Fitting a Minibinder to a DUF1825 Domain

A broad hydrophobic surface offers a binder plenty to bury, but the binder must match its shape while accommodating the polar groups around it. The target here, a DUF1825 domain-containing protein, poses this problem with a largely helical site where leucines, methionines and phenylalanines lie among glutamines and charged side chains.

The target sequence is: MGEFFRSAPVRAAMAEIQELQEDIMSGLAINGMRNPTVDGGLLHIQKMRTLLEKQRNFMFRLQLEKDDPDAIEMKEQILESAKFLGLKDGQNISEFFDTLTLTLDKLEENIPD

The starting minibinder, 63 residues long, is: SLVEQIEIMMFLGSFGPLSEEKFEELYKFYSELIKKEPDEEEKKKAKELLEKHRKFYKKYFAQ

Here is the predicted structure of the unmutated complex.
Amino acid sequence: MGEFFRSAPVRAAMAEIQELQEDIMSGLAINGMRNPTVDGGLLHIQKMRTLLEKQRNFMFRLQLEKDDPDAIEMKEQILESAKFLGLKDGQNISEFFDTLTLTLDKLEENIPD
Amino acid sequence: SLVEQIEIMMFLGSFGPLSEEKFEELYKFYSELIKKEPDEEEKKKAKELLEKHRKFYKKYFAQ
């Protein structure tokens, strides 16, 4: 375990991400996979937006770390996952997070009146 | 689209500290949604995407 993951701010950010991931996942399982109301759907999207921004900030911290092999490995795993989801050669990760924000916008537009 | 929903949820759910247990819950959830998808092209794309992510994250969890 490298020093990056021992710092209190990093551990707090990881815990916040984990808690929100679990909150979003619990909403899926409890409600039969989707929120059935307009307000429930908008809340779900808002939680996903919040999580996406926390992940963007955390990835920024990972990119600053140059010497911790555990942090470098996590950064590389996240970049590989992004490539599976359409990150292009030459596209930086910030642009990828922007595309995910646009996807959330499309999902929100599809919530029925 | 179902493919777009899977893409964003798999990224959000797999970022960093996701446990193997939570990944398997996500995989099961979308496997059931895929069964209900009426568009065969979308169903095929969604299955391929979901299996790619499972294979990728099994490699990660096996370490």

The binder's first helix lays I8, M9, F11 and L12 against the target's nonpolar side chains, and F15 extends this surface from the following loop. Its second helix meets target E22 and L28, and its third lies along the target stretch from Q77 to F84. Each new design is made from the best so far, called the incumbent, and compared with it. All structures and effects described here come from computation, and none has been confirmed by experiment.

The first design combines Q5K and L12F, and is predicted to be strongly unfavorable for binding. In the incumbent, binder Q5 rests against target L107, while L12 nestles among target M48, L51 and L52 and hydrogen-bonds through its backbone to Q21 and Q55. The variant cannot be placed on the target with confidence. A phenyl ring may be too bulky for the leucine's space, but the lysine could equally be responsible.

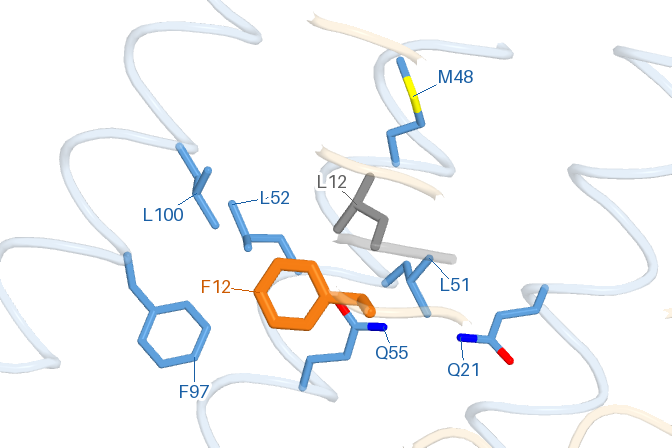
L12F near target Q21, M48, L51, L52 and Q55, with the old side chain in gray, the new one in orange and target residues in blue. Throughout, dashed lines are the polar contacts of just the one model drawn; some don't hold up in repeat predictions, and the text doesn't count them.

With F11L and K22I, predicted affinity probably sinks below the incumbent's. Binder F11 normally sits in a pocket formed by target I78, L85, F96, F97 and L100, and binder K22 lies against target E22. Again no reliable bound structure emerges. Leucine would fill less of the pocket, and isoleucine would remove a positive charge beside a glutamate, so either could contribute.

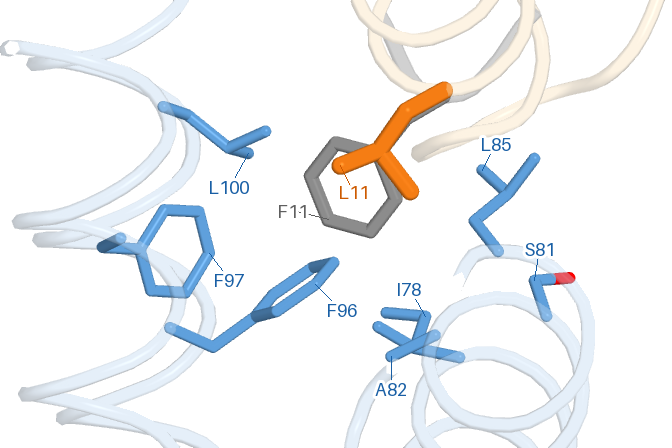
F11L among target I78, L85, F96, F97 and L100.

Placing F11P and H53T on the binder sends computed binding down, and the binding geometry is once more uncertain. Binder H53 only grazes target S81, F84 and L85 in the incumbent. Proline is the likelier culprit, since it both removes the buried ring and lacks the amide hydrogen that a helix uses for backbone bonding, although the pair does not separate the effects.

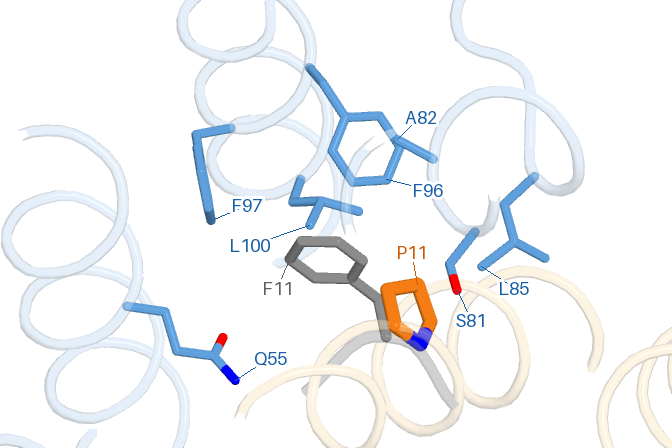
F11P near target L85, F96, F97 and L100.

The substitution Q5E is predicted to favor binding. Glutamate keeps the glutamine's contact with target L107, adds one with M33 and forms a salt bridge with R34. Binder L33 also comes to rest against that arginine. Because glutamine and glutamate are nearly the same size, the gain most plausibly comes from the new charge pairing. This design becomes the incumbent.

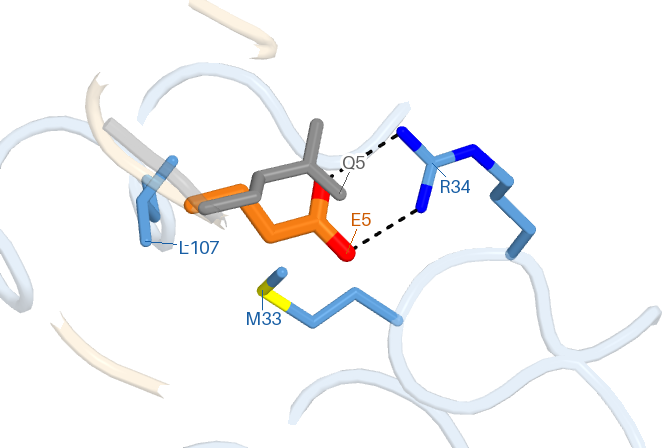
Q5E beside target M33, R34 and L107.

The E5M variant's affinity probably falls below the incumbent's in the model. Methionine retains target M33 and L107 and reaches M48, but cannot form the salt bridge with R34. There are shifts elsewhere too, with binder I8 trading target L100 for T103. Extra nonpolar contact apparently does not repay the lost charge pair, and E5 stays.

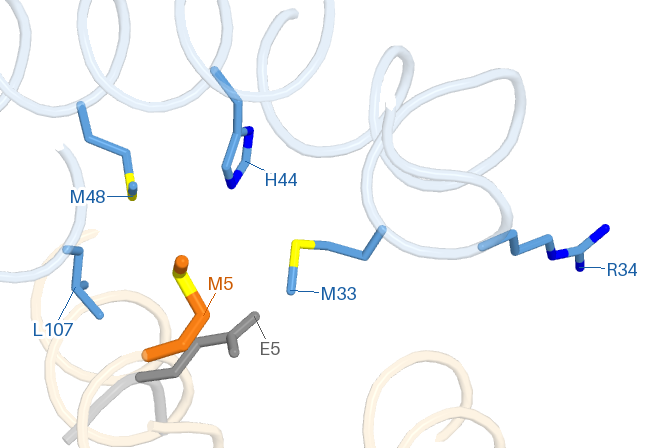
E5M near target M33, R34, M48 and L107.

With H53Y on the binder, predicted binding goes up. The histidine lies against target L85, whereas the tyrosine only brushes F84, so direct contact does not explain the gain. Elsewhere, binder F11 reaches target L52, binder L18 meets target M25, and binder K22 hydrogen-bonds to target S26. The larger ring may help by adjusting how the whole binder sits. Y53 joins E5 in the new incumbent.

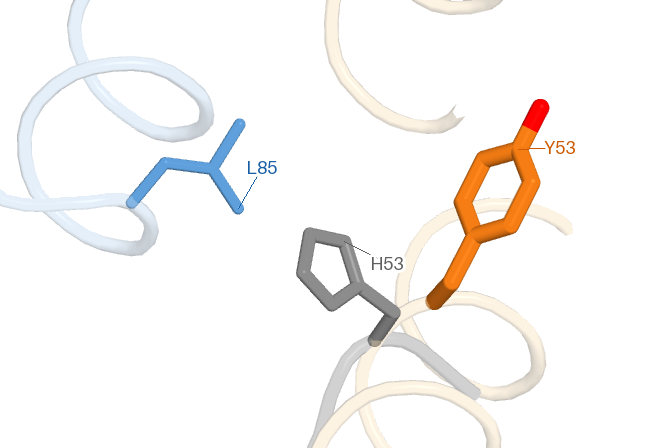
H53Y with target L85.

F11A is computed to be unfavorable for binding. The phenylalanine by now touches target L52, I78, A82, L85, F96, F97 and L100, and alanine keeps only L100. Nearby, binder M10 loses target L85, and binder S14 loses its hydrogen bond to target S81. This substitution isolates position 11, and suggests that the ring both fills the pocket and steadies its neighbors. It is not kept.

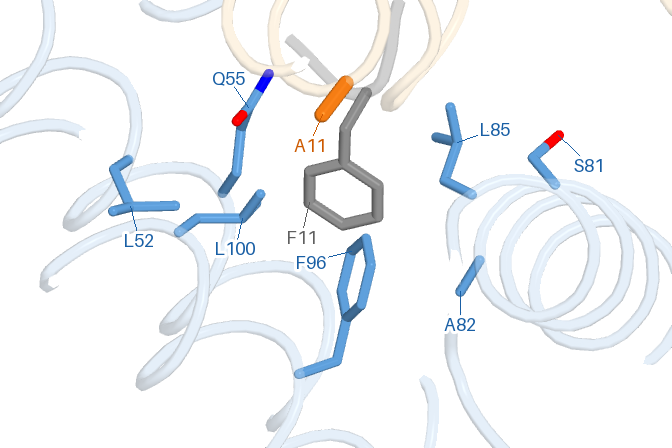
F11A near target L52, A82, L85, F96 and L100.

When F11Y is paired with L18Q, modelled affinity probably drops below the incumbent's. Tyrosine holds on to target L85, F96, F97 and L100 but gives up L52, I78 and A82. In the binder's loop, glutamine finds no lasting partner where leucine had met target M25. A hydroxyl is costly to bury without a hydrogen bond and may displace the ring, though the lost leucine contact could also account for the decline. Neither substitution is retained.

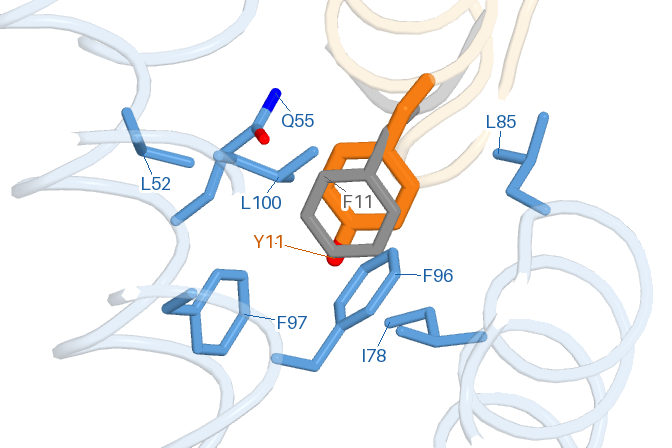
F11Y among target L52, I78, L85, F96, F97 and L100.

Introducing G13D and Y53H leaves predicted binding flat. Binder G13 lightly touches target Q21, and aspartate extends this marginal contact to M25. The restored histidine at 53 has no persistent contact with the target. Since tyrosine outperformed histidine earlier, the aspartate may be offsetting a loss, but neither is tested alone here. The incumbent stands.

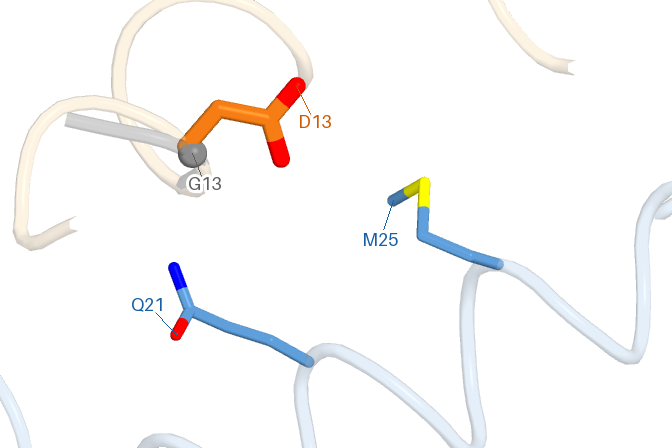
G13D beside target Q21 and M25.

Together, G13N and F61L are favorable for predicted binding. Asparagine skims target Q21 and M25, much as aspartate did, and leucine makes only glancing contact with target Q77 and S81 where phenylalanine had rested on Q77. Binder E25 gains contact with target M25, while binder M9 and L18 lose it. These contacts offer no clear explanation. Replacing a flexible glycine might steady the first helix, but the credit belongs to the pair, and both pass into the new incumbent.

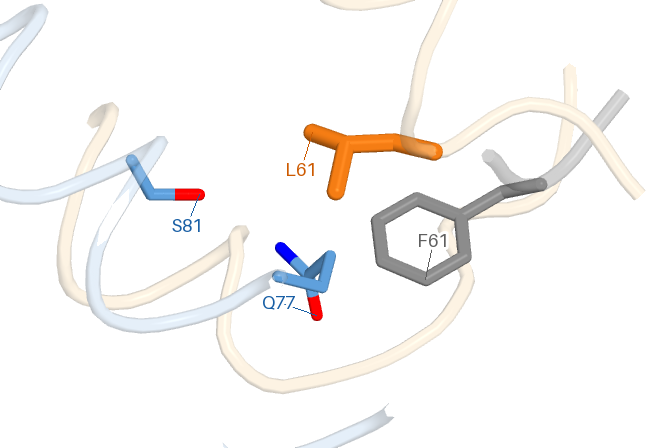
F61L near target Q77 and S81.

The K22Q variant is expected to bind less tightly than the incumbent. Binder K22 lies along target E22 and forms a salt bridge with it, whereas neutral glutamine only grazes target E22 and M25. The first helix also loses contacts, those of binder M9 with target L28 and M48 and the backbone hydrogen bond from L12 to target Q21. The charge pair may therefore help seat more than its own helix, and lysine stays.

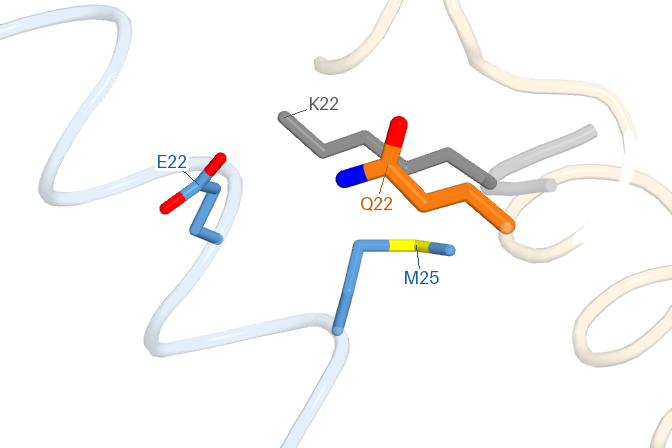
K22Q beside target E22 and M25.

With E4D on the binder, computed binding holds about level. The shorter aspartate preserves the salt bridge to target K106 and adds contact with T103. Either acid evidently reaches the lysine, so side-chain length seems to matter little here. The incumbent keeps E4.

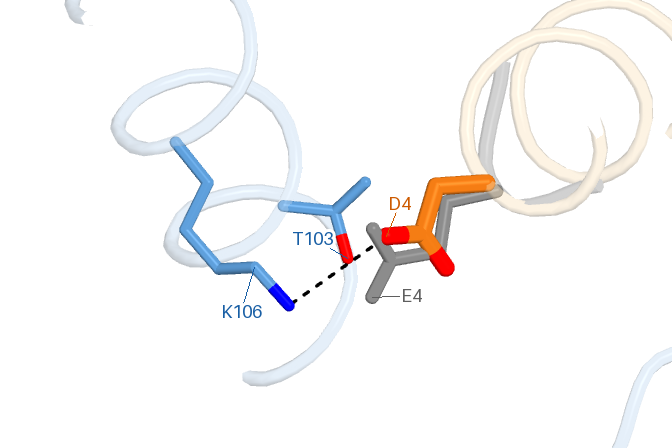
E4D beside target T103 and K106.

Reverting two positions through Y53H and L61F is predicted to be unfavorable. In the incumbent, binder Y53 rests against target F84, and L61 brushes target Q77 and S81. Neither restored residue holds a steady contact, and binder E25 loses target M25. The result agrees with the earlier advantage of tyrosine at 53, but cannot show what leucine contributes alone. Y53 and L61 remain.

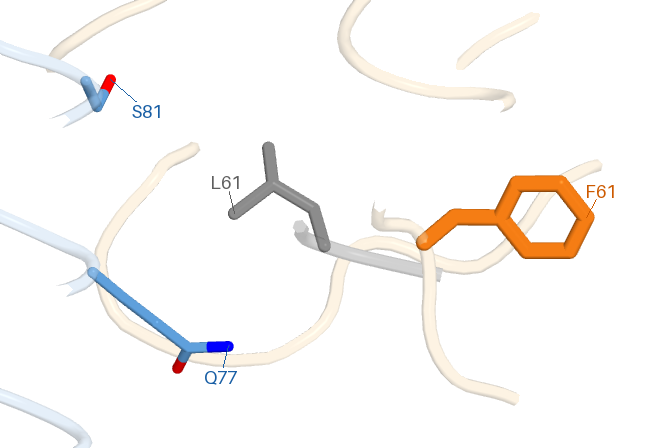
L61F near target Q77 and S81.

The predicted affinity of the F29Y variant probably lies below the incumbent's. Binder F29 lies against target L28 and N31, and tyrosine keeps only L28, while binder M9 loses target M48. The added hydroxyl gains no hydrogen bond to the target and may nudge the ring away from the N31 loop. Phenylalanine is retained.

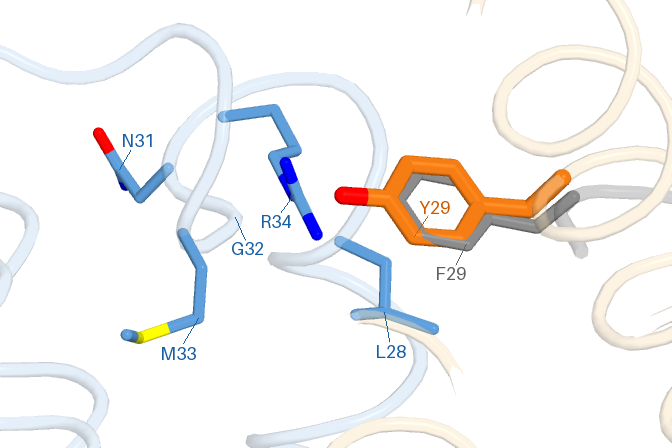
F29Y near target L28, N31 and R34.

E7K and E25V on the binder bring modelled binding down. Lysine keeps the glutamate's contact with target L85, adds F84 and hydrogen-bonds to the backbone of F84. Valine touches target M25, as binder E25 did. The contacts do not explain the decline. The pair makes the binder's charge more positive, and β-branched valine is a poorer helix former, but these are only possible causes. Both glutamates stay.

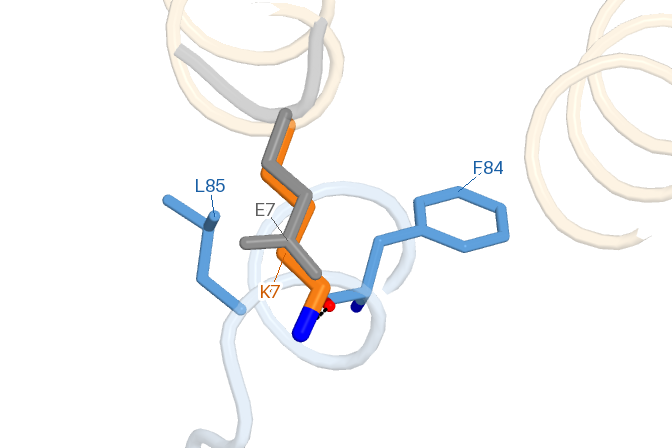
E7K beside target F84 and L85.

F15Y is predicted to be neutral for binding. Tyrosine keeps the phenylalanine's contacts with target Q55, F58 and I78, adds I17 and M74, and hydrogen-bonds to the backbone of Q55, while binder M9 loses target L28. Unlike the tyrosine at 29, this one finds a polar partner on the target, which may just repay the cost of taking its hydroxyl out of water. The incumbent is unchanged.

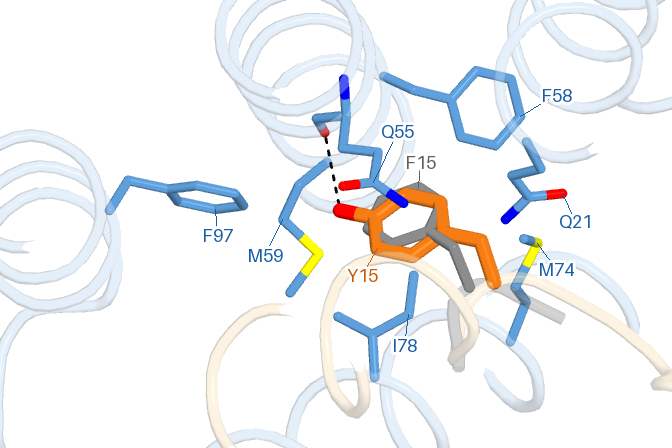
F15Y among target I17, Q55, F58, M74 and I78.

The best design overall carries Q5E, G13N, H53Y and F61L. It has a confidently modelled interface and is predicted to bind far better than the starting design.

Its sequence is: SLVEEIEIMMFLNSFGPLSEEKFEELYKFYSELIKKEPDEEEKKKAKELLEKYRKFYKKYLAQ

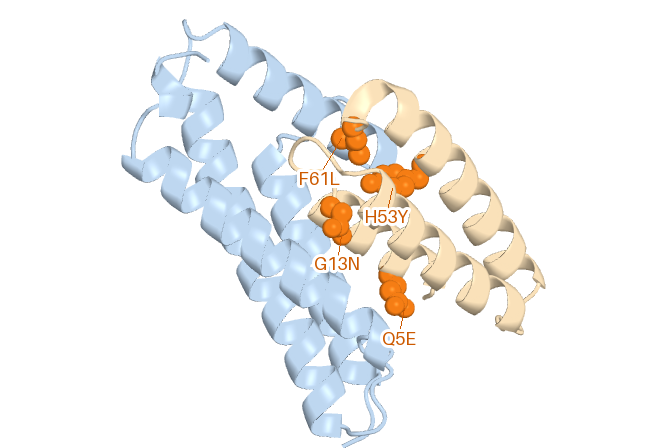
The final complex, with the target in pale blue, the binder in pale orange and side chains that differ from the start as orange spheres.

For this target, the predictions favor a nonpolar core carried by binder I8, M9, F11, L12 and F15. Position 11 wants phenylalanine in the pocket around target F96 and F97. Alanine is worse there, as is every design containing leucine, proline or tyrosine at 11, although those carry second substitutions. Leucine remains the safer choice at 12, position 15 accepts phenylalanine or tyrosine, and position 29 prefers phenylalanine.

Around that core, the predictions favor complementary charges: either acid at binder position 4 for target K106, glutamate at 5 for target R34, and lysine at 22 for target E22. Binder Y53 lies with F56 against target F84 and is preferred to histidine, while N13 and L61 are supported as a pair. The changes to avoid are those that empty the central pocket, trade a salt bridge for a neutral side chain, or bring a hydroxyl to the interface without a partner.